# Substitutions in a nanobody against a DUF6998 domain-containing protein

The target, a DUF6998 domain-containing protein from Atopobiaceae: MYELTGRLEKMYPGRHFTPDGHLVGSIGEVFAAERYGISLFRADYETHDGKAPDGRLVQIKATQRRAIAISSEPDYLLVLSIDDRGQLAEVYNGPGRPAWQLVSGRKRPKTGQYQVSLARLRRLNEDVLPEERIPPVA

The starting nanobody, numbered sequentially along its chain: QVQLQESGGGLVQPGGSLRLSCAASGTDISSYTNGWYRQAPGKERELVASIFKEGNTRYAESVEGRFTISRDNVKNTLYLQMNSLKPEDTAMYYCRDSALFSWGQGTQVTVSS

In silico complex, binder last:
């Protein structure tokens, strides 16, 4: 997908062919599974997206925007930013409760989706100890 | 408000055993990763052992085979069984709850003849 969008942008300078949010999320989950060894569940089945090799249940969020949406407290949360070239950067990797507490005191949105900024998640990520992260595979 | 209270430290001879306890309130230790850390004078705090929600455990190489982490979900208490203690195990021992980034106050373990 990103190779195709890059080819289109070279052919039509000044136009952007960015994949939509649903496709970006799915691409992010696949890349996260490869990088972290996460066994993905079926998309229609679980609150969490998959299981790490050590058994931890993980919700994966990938975005090109400045915020993500969460609807419930995951056991573990992995948030990745994706740039225009498809490069992934870790924003948050750790227990879900601390991230959920950033939004759980707010009035419930009609959608049930609470927005949390990547900036707040990056700051929170500084408090996560290395042993509390999902390790990447070698 | 999360509170973690360590106990069970003390003075012990080399080769001896101690069992540390961490009683938790305001959090459910069965729901997240919990761990024991230690800090000797002049050194950085280091991981000793951790236990995940699913029950899997991890140990520092220096204590593997000698220490065992466990928890009692009914008592909401984390344990560290320390066997074959060495002078190098002398440190302040802390429990940590990853759900709220919480630390206990610590319990001193001193291994000396």
């Amino acid at each position: 997908m990103y190779e195709l969008t890059g080819r289109l942008e070279k052919m039509y300078p000044g136009r952007h062919f960015t994949p939509d949010g649903h496709l970006v999320g799915s691409i992010g989950e696949v890349f996260a599974a490869e990088r972290y060894g996460i066994s993905l569940f079926r998309a229609d089945y679980e609150t969490h997206d998959g299981k790490a090799p050590d058994g931890r249940l993980v919700q994966i969020k990938a975005t090109q925007r400045r915020a993500i949406a969460i609807s419930s407290e995951p056991d573990y949360l992995l948030v990745l930013s994706i740039d225009d070239r498809g490069q992934l950067a870790e924003v948050y990797n750790g227990p879900g409760r601390p991230a959920w507490q950033l939004v759980s005191g707010r009035k419930r949105p009609k959608t049930g989706q609470y927005q949390v900024s990547l900036a707040r998640l990056r700051r929170l990520n500084e408090d996560v100890l290395p042993e509390e992260r999902i390790p990447p595979v070698a | 408000q999360v509170q973690l209270q360590e106990s069970g430290g003390g003075l012990v001879q080399p080769g001896g055993s101690l069992r540390l306890s961490c009683a938790a309130s305001g959090t459910d230790i069965s729901s997240y990763t919990n761990g024991w850390y230690r800090q000797a004078p002049g050194k950085e705090r280091e991981l000793v052992a951790s236990i995940f929600k699913e029950g899997n455990t991890r140990y520092a190489e220096s204590v593997e085979g000698r220490f065992t982490i466990s928890r009692d979900n009914v008592k909401n208490t984390l344990y560290l069984q320390m066997n074959s203690l060495k002078p190098e195990d002398t440190a302040m021992y802390y429990c940590r709850d990853s759900a709220l980034f919480s630390w206990g106050q610590g319990t001193q373990v001193t291994v000396s003849s």

All structures, and all verdicts on whether a substitution helped, hurt or preserved binding, were computed rather than measured.

Candidate 1. The binder took Y to S at position 32 in CDR1 and A to M at position 99 in CDR3. Y32 had hydrogen-bonded to target E73 and rested on P95 and R97, while A99 had also touched R97. With both in place, the binder was predicted to badly underperform the baseline, here the starting design. No reliable bound arrangement emerged. Methionine may have been too large, but the two effects could not be separated.

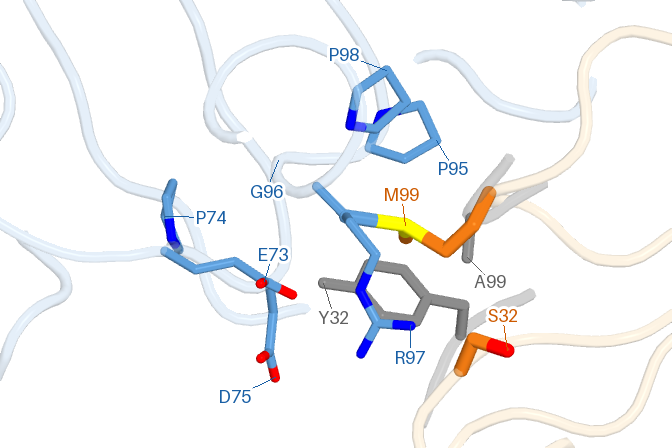
Binder S32 and M99 near target E73, P95 and R97, with old side chains gray, new ones orange and target residues blue. These views use one predicted model apiece and draw its polar contacts as dashes; only those that persist from model to model count as bonds in the text.

Candidate 2. CDR3 received R to K at position 96 and F to D at position 101. R96 had formed a salt bridge with target E132, hydrogen-bonded to the D127 backbone and touched L129. F101 had nestled against target P95, P98, L124, D127 and V128. The pair seemed strongly unfavorable to predicted binding, and the complex could not be modelled with confidence. Lysine offers fewer hydrogen bonds than arginine, and aspartate plausibly suited a largely nonpolar patch poorly.

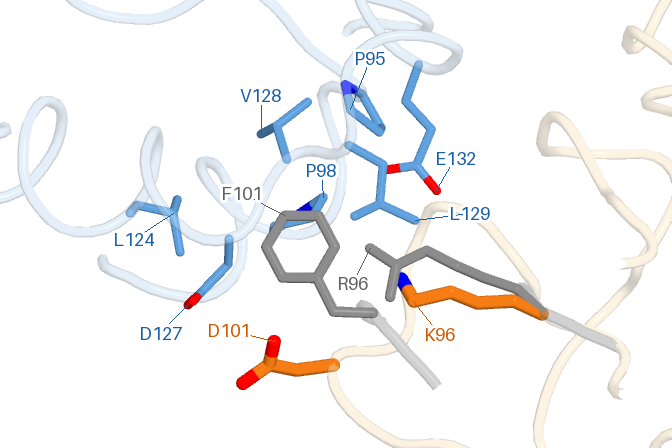
Binder K96 and D101, laid onto the baseline's pose, near target P98, L124, D127 and E132.

Candidate 3. The substitutions were R to K at position 58 in CDR2 and S to V at position 98 in CDR3. R58 had only grazed target D54, and S98 had leaned on target E132. This variant was a stronger predicted binder and became the baseline. K58 made no lasting contact, while V98 touched target P95 as well as E132. Binder Y37 moved its hydrogen bond from target E131 to E132, and binder Y32 left P95. Valine's added nonpolar surface may have helped, though neither substitution was tested alone.

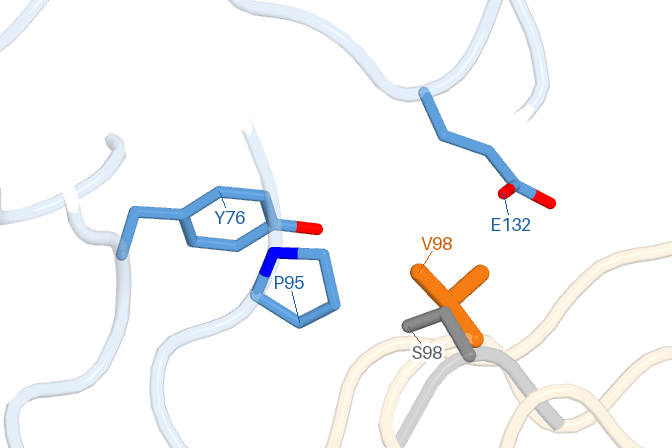
S to V at binder position 98, with target Y76, P95 and E132.

Candidate 4. CDR2 took F to N at position 52, where the ring had lain against target D54 and R56. Set against the baseline, this variant was a much weaker binder in the prediction. N52 found no steady partner, and hydrogen bonds from binder N56 to target D54 and binder Y37 to target E132 disappeared. Binder K58 also came near the like-charged target R56. The ring probably supplied a broad packing surface that asparagine could not.

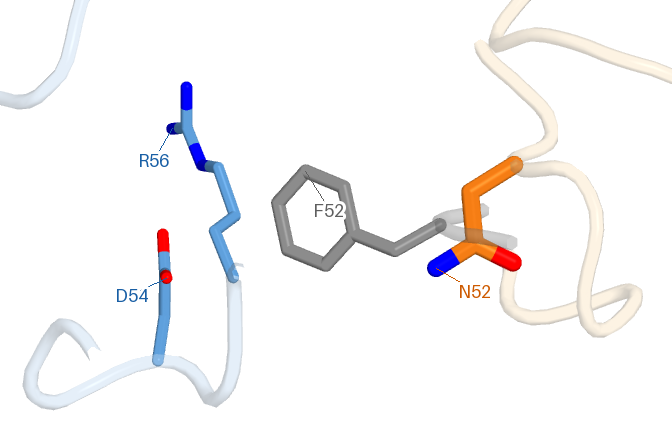
F to N at binder position 52, with target D54 and R56.

Candidate 5. CDR3 took L to R at position 100 and F to Y at position 101. L100 had touched target R97, and F101 had covered the patch around target P98 and L124. Grafting these onto the baseline greatly loosened its predicted grip, leaving no trustworthy model of the complex. The new arginine may have repelled target R97, or the tyrosine hydroxyl may have fitted the patch poorly.

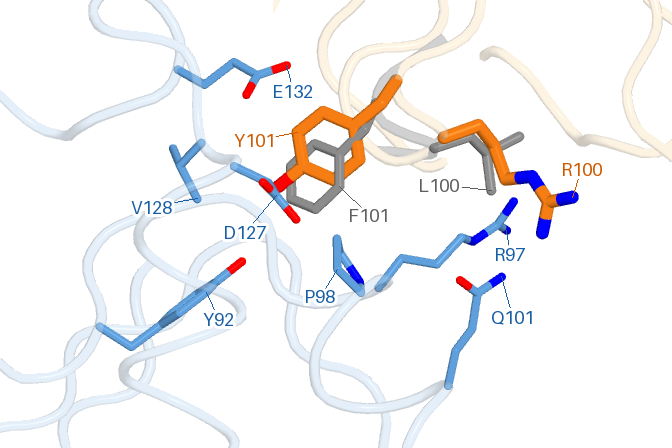
Binder R100 and Y101 near target R97, P98, Q101 and V128.

Candidate 6. This paired Y to R at position 32 with R to A at position 96. Y32 now packed against and hydrogen-bonded to target R97, while R96 touched target L129 and paired with E132. Predicted affinity fell sharply, and the binder's placement was uncertain. Removing a salt bridge and putting positive charge beside target R97 were both plausible costs.

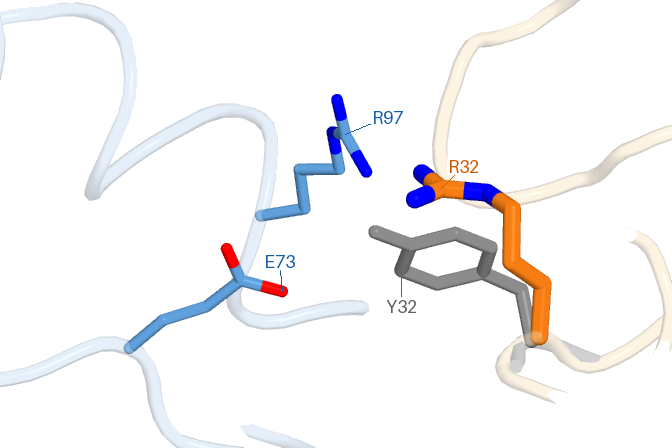
Y to R at binder position 32, laid onto the baseline's pose, with target E73 and R97.

Candidate 7. The substitutions were E to G at position 54 in CDR2 and F to M at position 101. Binder E54 had sat near the similarly negative target D75, and F101 had occupied its usual patch. With these in place, the binder was predicted to fall far short of the baseline. G54 made no consistent contact, M101 kept most of the patch but lost target P95, and binder F52 left target D54. Any relief of repulsion was perhaps outweighed by a floppier loop or the missing ring.

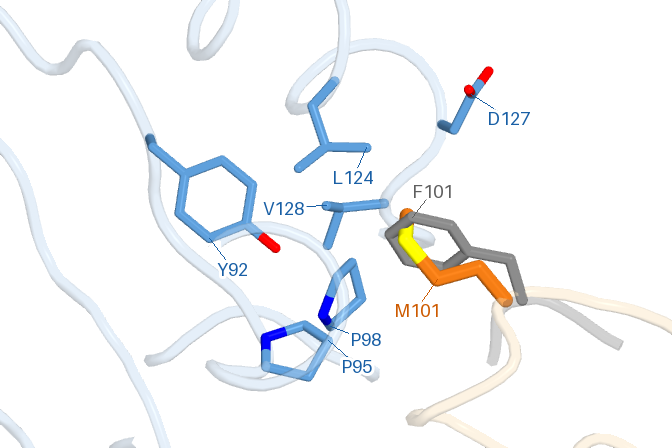
F to M at binder position 101, with target P95, P98, L124, D127 and V128.

Candidate 8. The sole substitution was F to R at position 101, replacing the ring that lay against target P95, P98, L124, D127 and V128. It appeared highly unfavorable to computed binding, and no dependable complex was found. This isolated the importance of position 101. Even with acidic target D127 nearby, a charged side chain was apparently a poor match for proline, leucine and valine.

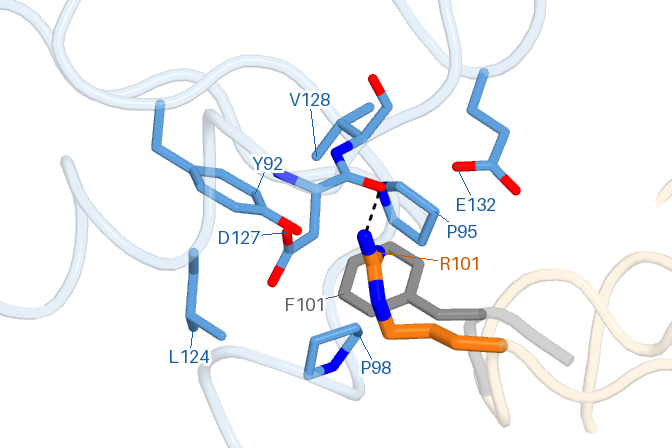
F to R at binder position 101, with target P95, P98, L124, D127 and V128.

Candidate 9. The binder took F to W at position 52 and R to M at position 96. F52 had rested on target D54 and R56, and R96 had bridged to target E132. This variant was a far weaker predicted binder than the baseline, with no convincing bound structure. Methionine could not form the salt bridge, and tryptophan may have been too bulky; either could have been responsible.

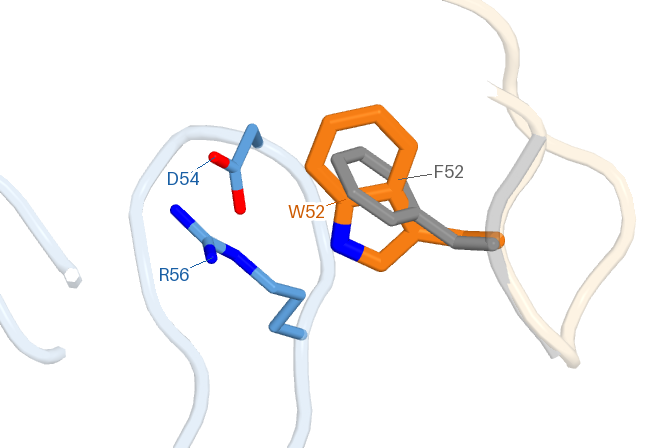
F to W at binder position 52, laid onto the baseline's pose, with target D54 and R56.

Candidate 10. This combined Y to H at position 32, which had contacted target R97, with F to E at position 101, on the patch around target L124. Set against the baseline, it was expected to bind much more weakly, and its position on the target was unresolved. Glutamate probably paid for placing charge on nonpolar surface beside the negative target D127. Histidine's share was unknown.

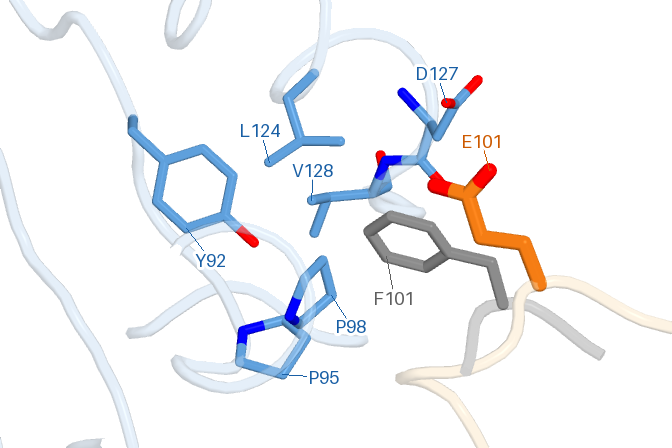
F to E at binder position 101, laid onto the baseline's pose, with target P98, L124, D127 and V128.

Candidate 11. CDR2 took N to R at position 56, where asparagine had hydrogen-bonded to the backbone of target D54. Grafting this onto the baseline severely weakened its modelled hold. The arginine merely brushed D54, binder Y37 switched back to target E131, and binder L100 left target R97. A short side chain placed for a backbone hydrogen bond seemed more useful than an opposite charge.

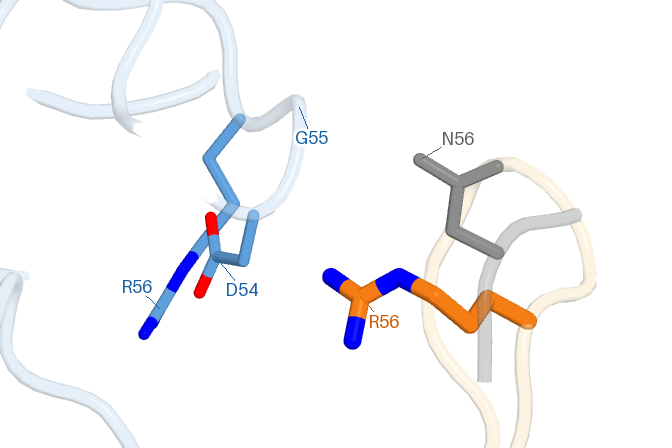
N to R at binder position 56, with target D54, G55 and R56.

Candidate 12. The substitutions were N to P at position 56 and A to L at position 99. N56 had bonded to the target D54 backbone, and A99 had touched target R97. Predicted affinity dropped steeply, and no credible complex formed in the model. Proline cannot donate a hydrogen bond, and leucine may have crowded the target helix carrying R97.

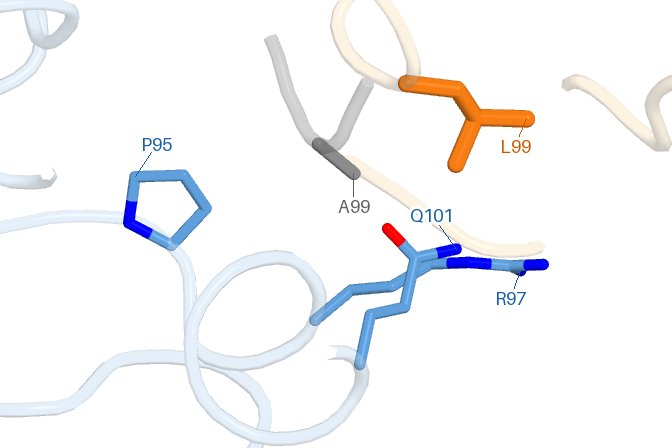
A to L at binder position 99, laid onto the baseline's pose, with target P95, R97 and Q101.

Candidate 13. CDR3 took L to N at position 100, where leucine had lain against target R97. With asparagine in place, the binder was predicted to outperform the baseline, and replaced it. N100 hydrogen-bonded to R97. A polar acceptor likely suited the arginine's charged tip better than a hydrocarbon did.

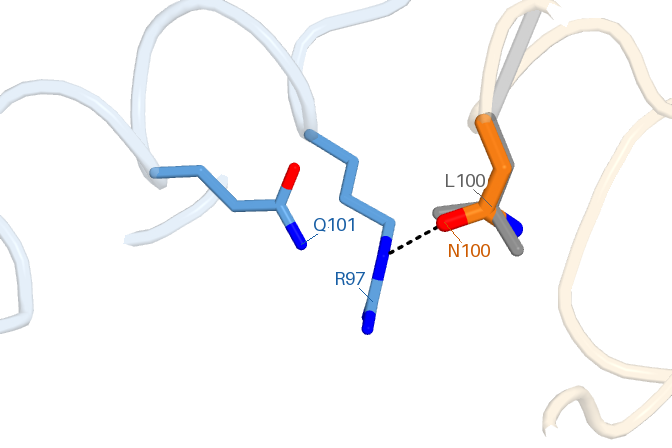
L to N at binder position 100, with target R97 and Q101.

Candidate 14. The binder took Y to S at position 32 and F to Y at position 52. In this baseline, Y32 had hydrogen-bonded to target E73 and R97 and packed against R97; F52 had lain on target D54 and R56. The pair seemed favorable to predicted binding and was carried forward. Y52 kept the ring's contacts, S32 had no regular partner, and binder S31 replaced N100 in hydrogen-bonding to R97. These contacts did not clearly explain the gain. Serine's acceptability here hinted that M99 had been the trouble in candidate 1, although the backgrounds differed.

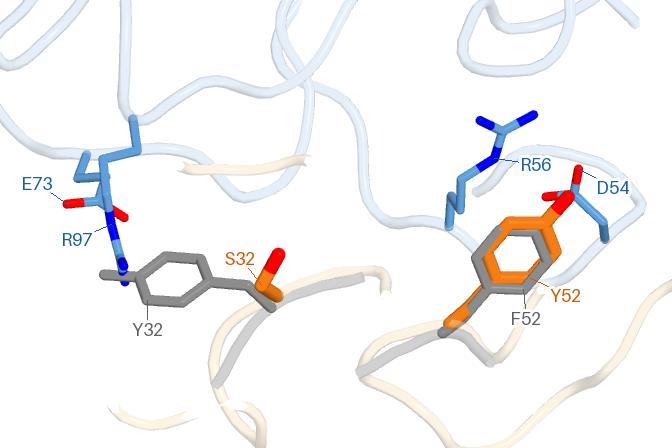
Binder S32 and Y52 with target D54, R56, E73 and R97.

Candidate 15. CDR3 took V to N at position 98 and F to M at position 101. V98 had touched target P95 and E132, and F101 the patch from target P95 to V128. This variant was a much weaker predicted binder than the baseline. N98 kept valine's contacts and added a hydrogen bond to E132, but M101 lost P95 and L124. Hydrogen bonds from binder T33 to target Y76 and binder Y37 to E132 also vanished. The new bond probably could not repay these losses.

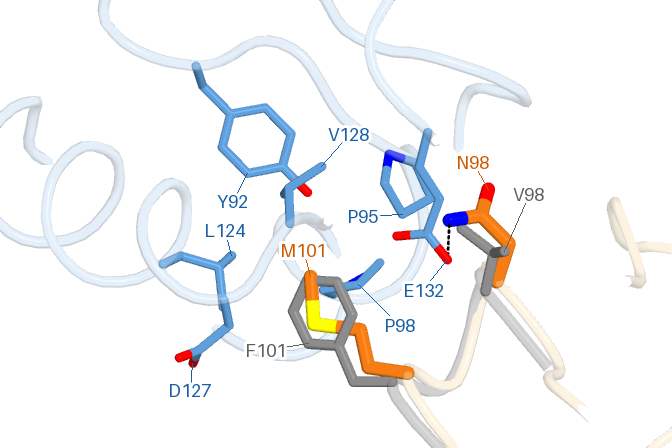
Binder N98 and M101 with target P95, P98, L124, V128 and E132.

Candidate 14 was the best design overall, with a confidently modelled interface and far better predicted binding than the start. It carried S32, Y52, K58, V98 and N100: QVQLQESGGGLVQPGGSLRLSCAASGTDISSSTNGWYRQAPGKERELVASIYKEGNTKYAESVEGRFTISRDNVKNTLYLQMNSLKPEDTAMYYCRDVANFSWGQGTQVTVSS

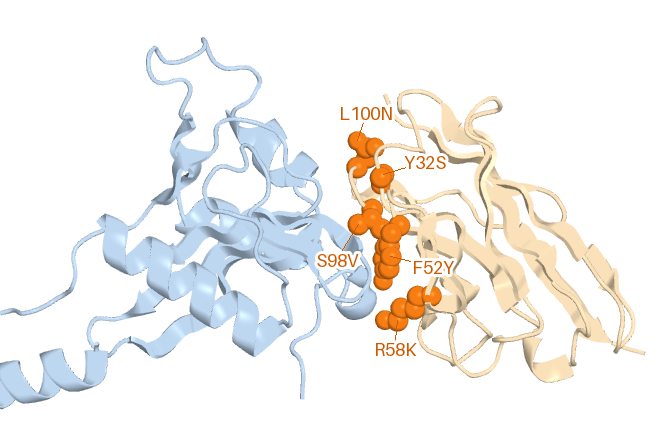
The final complex, with the target pale blue, the binder pale orange and side chains that differ from the start as orange spheres.

Against this target, the predictions favored phenylalanine at binder position 101, covering target P95, P98, L124, D127 and V128. Every candidate that replaced it fared much worse, though only arginine was tested alone. They also favored phenylalanine or tyrosine at binder position 52, against target D54 and R56, and asparagine at binder position 56 for the D54 backbone. Arginine at binder position 96, paired with target E132, appeared worth keeping, although it was only ever replaced alongside another substitution.

Near target P95 and R97, the preferred binder had valine at 98, a small alanine at 99 and a neutral polar asparagine at 100, and needed no ring at 32. Untested contacts completed the modelled interface: binder S31 with target R97, T33 with target Y76, K53 with target D75, L47 with target E131, Y37 with target L129 and E132, and W103 with target L129.

The predictions argued most clearly against charge at binder position 101, a small polar residue at 52 and arginine at 56. On evidence from paired substitutions only, they also discouraged bulk at 99 and positive charge beside target R97.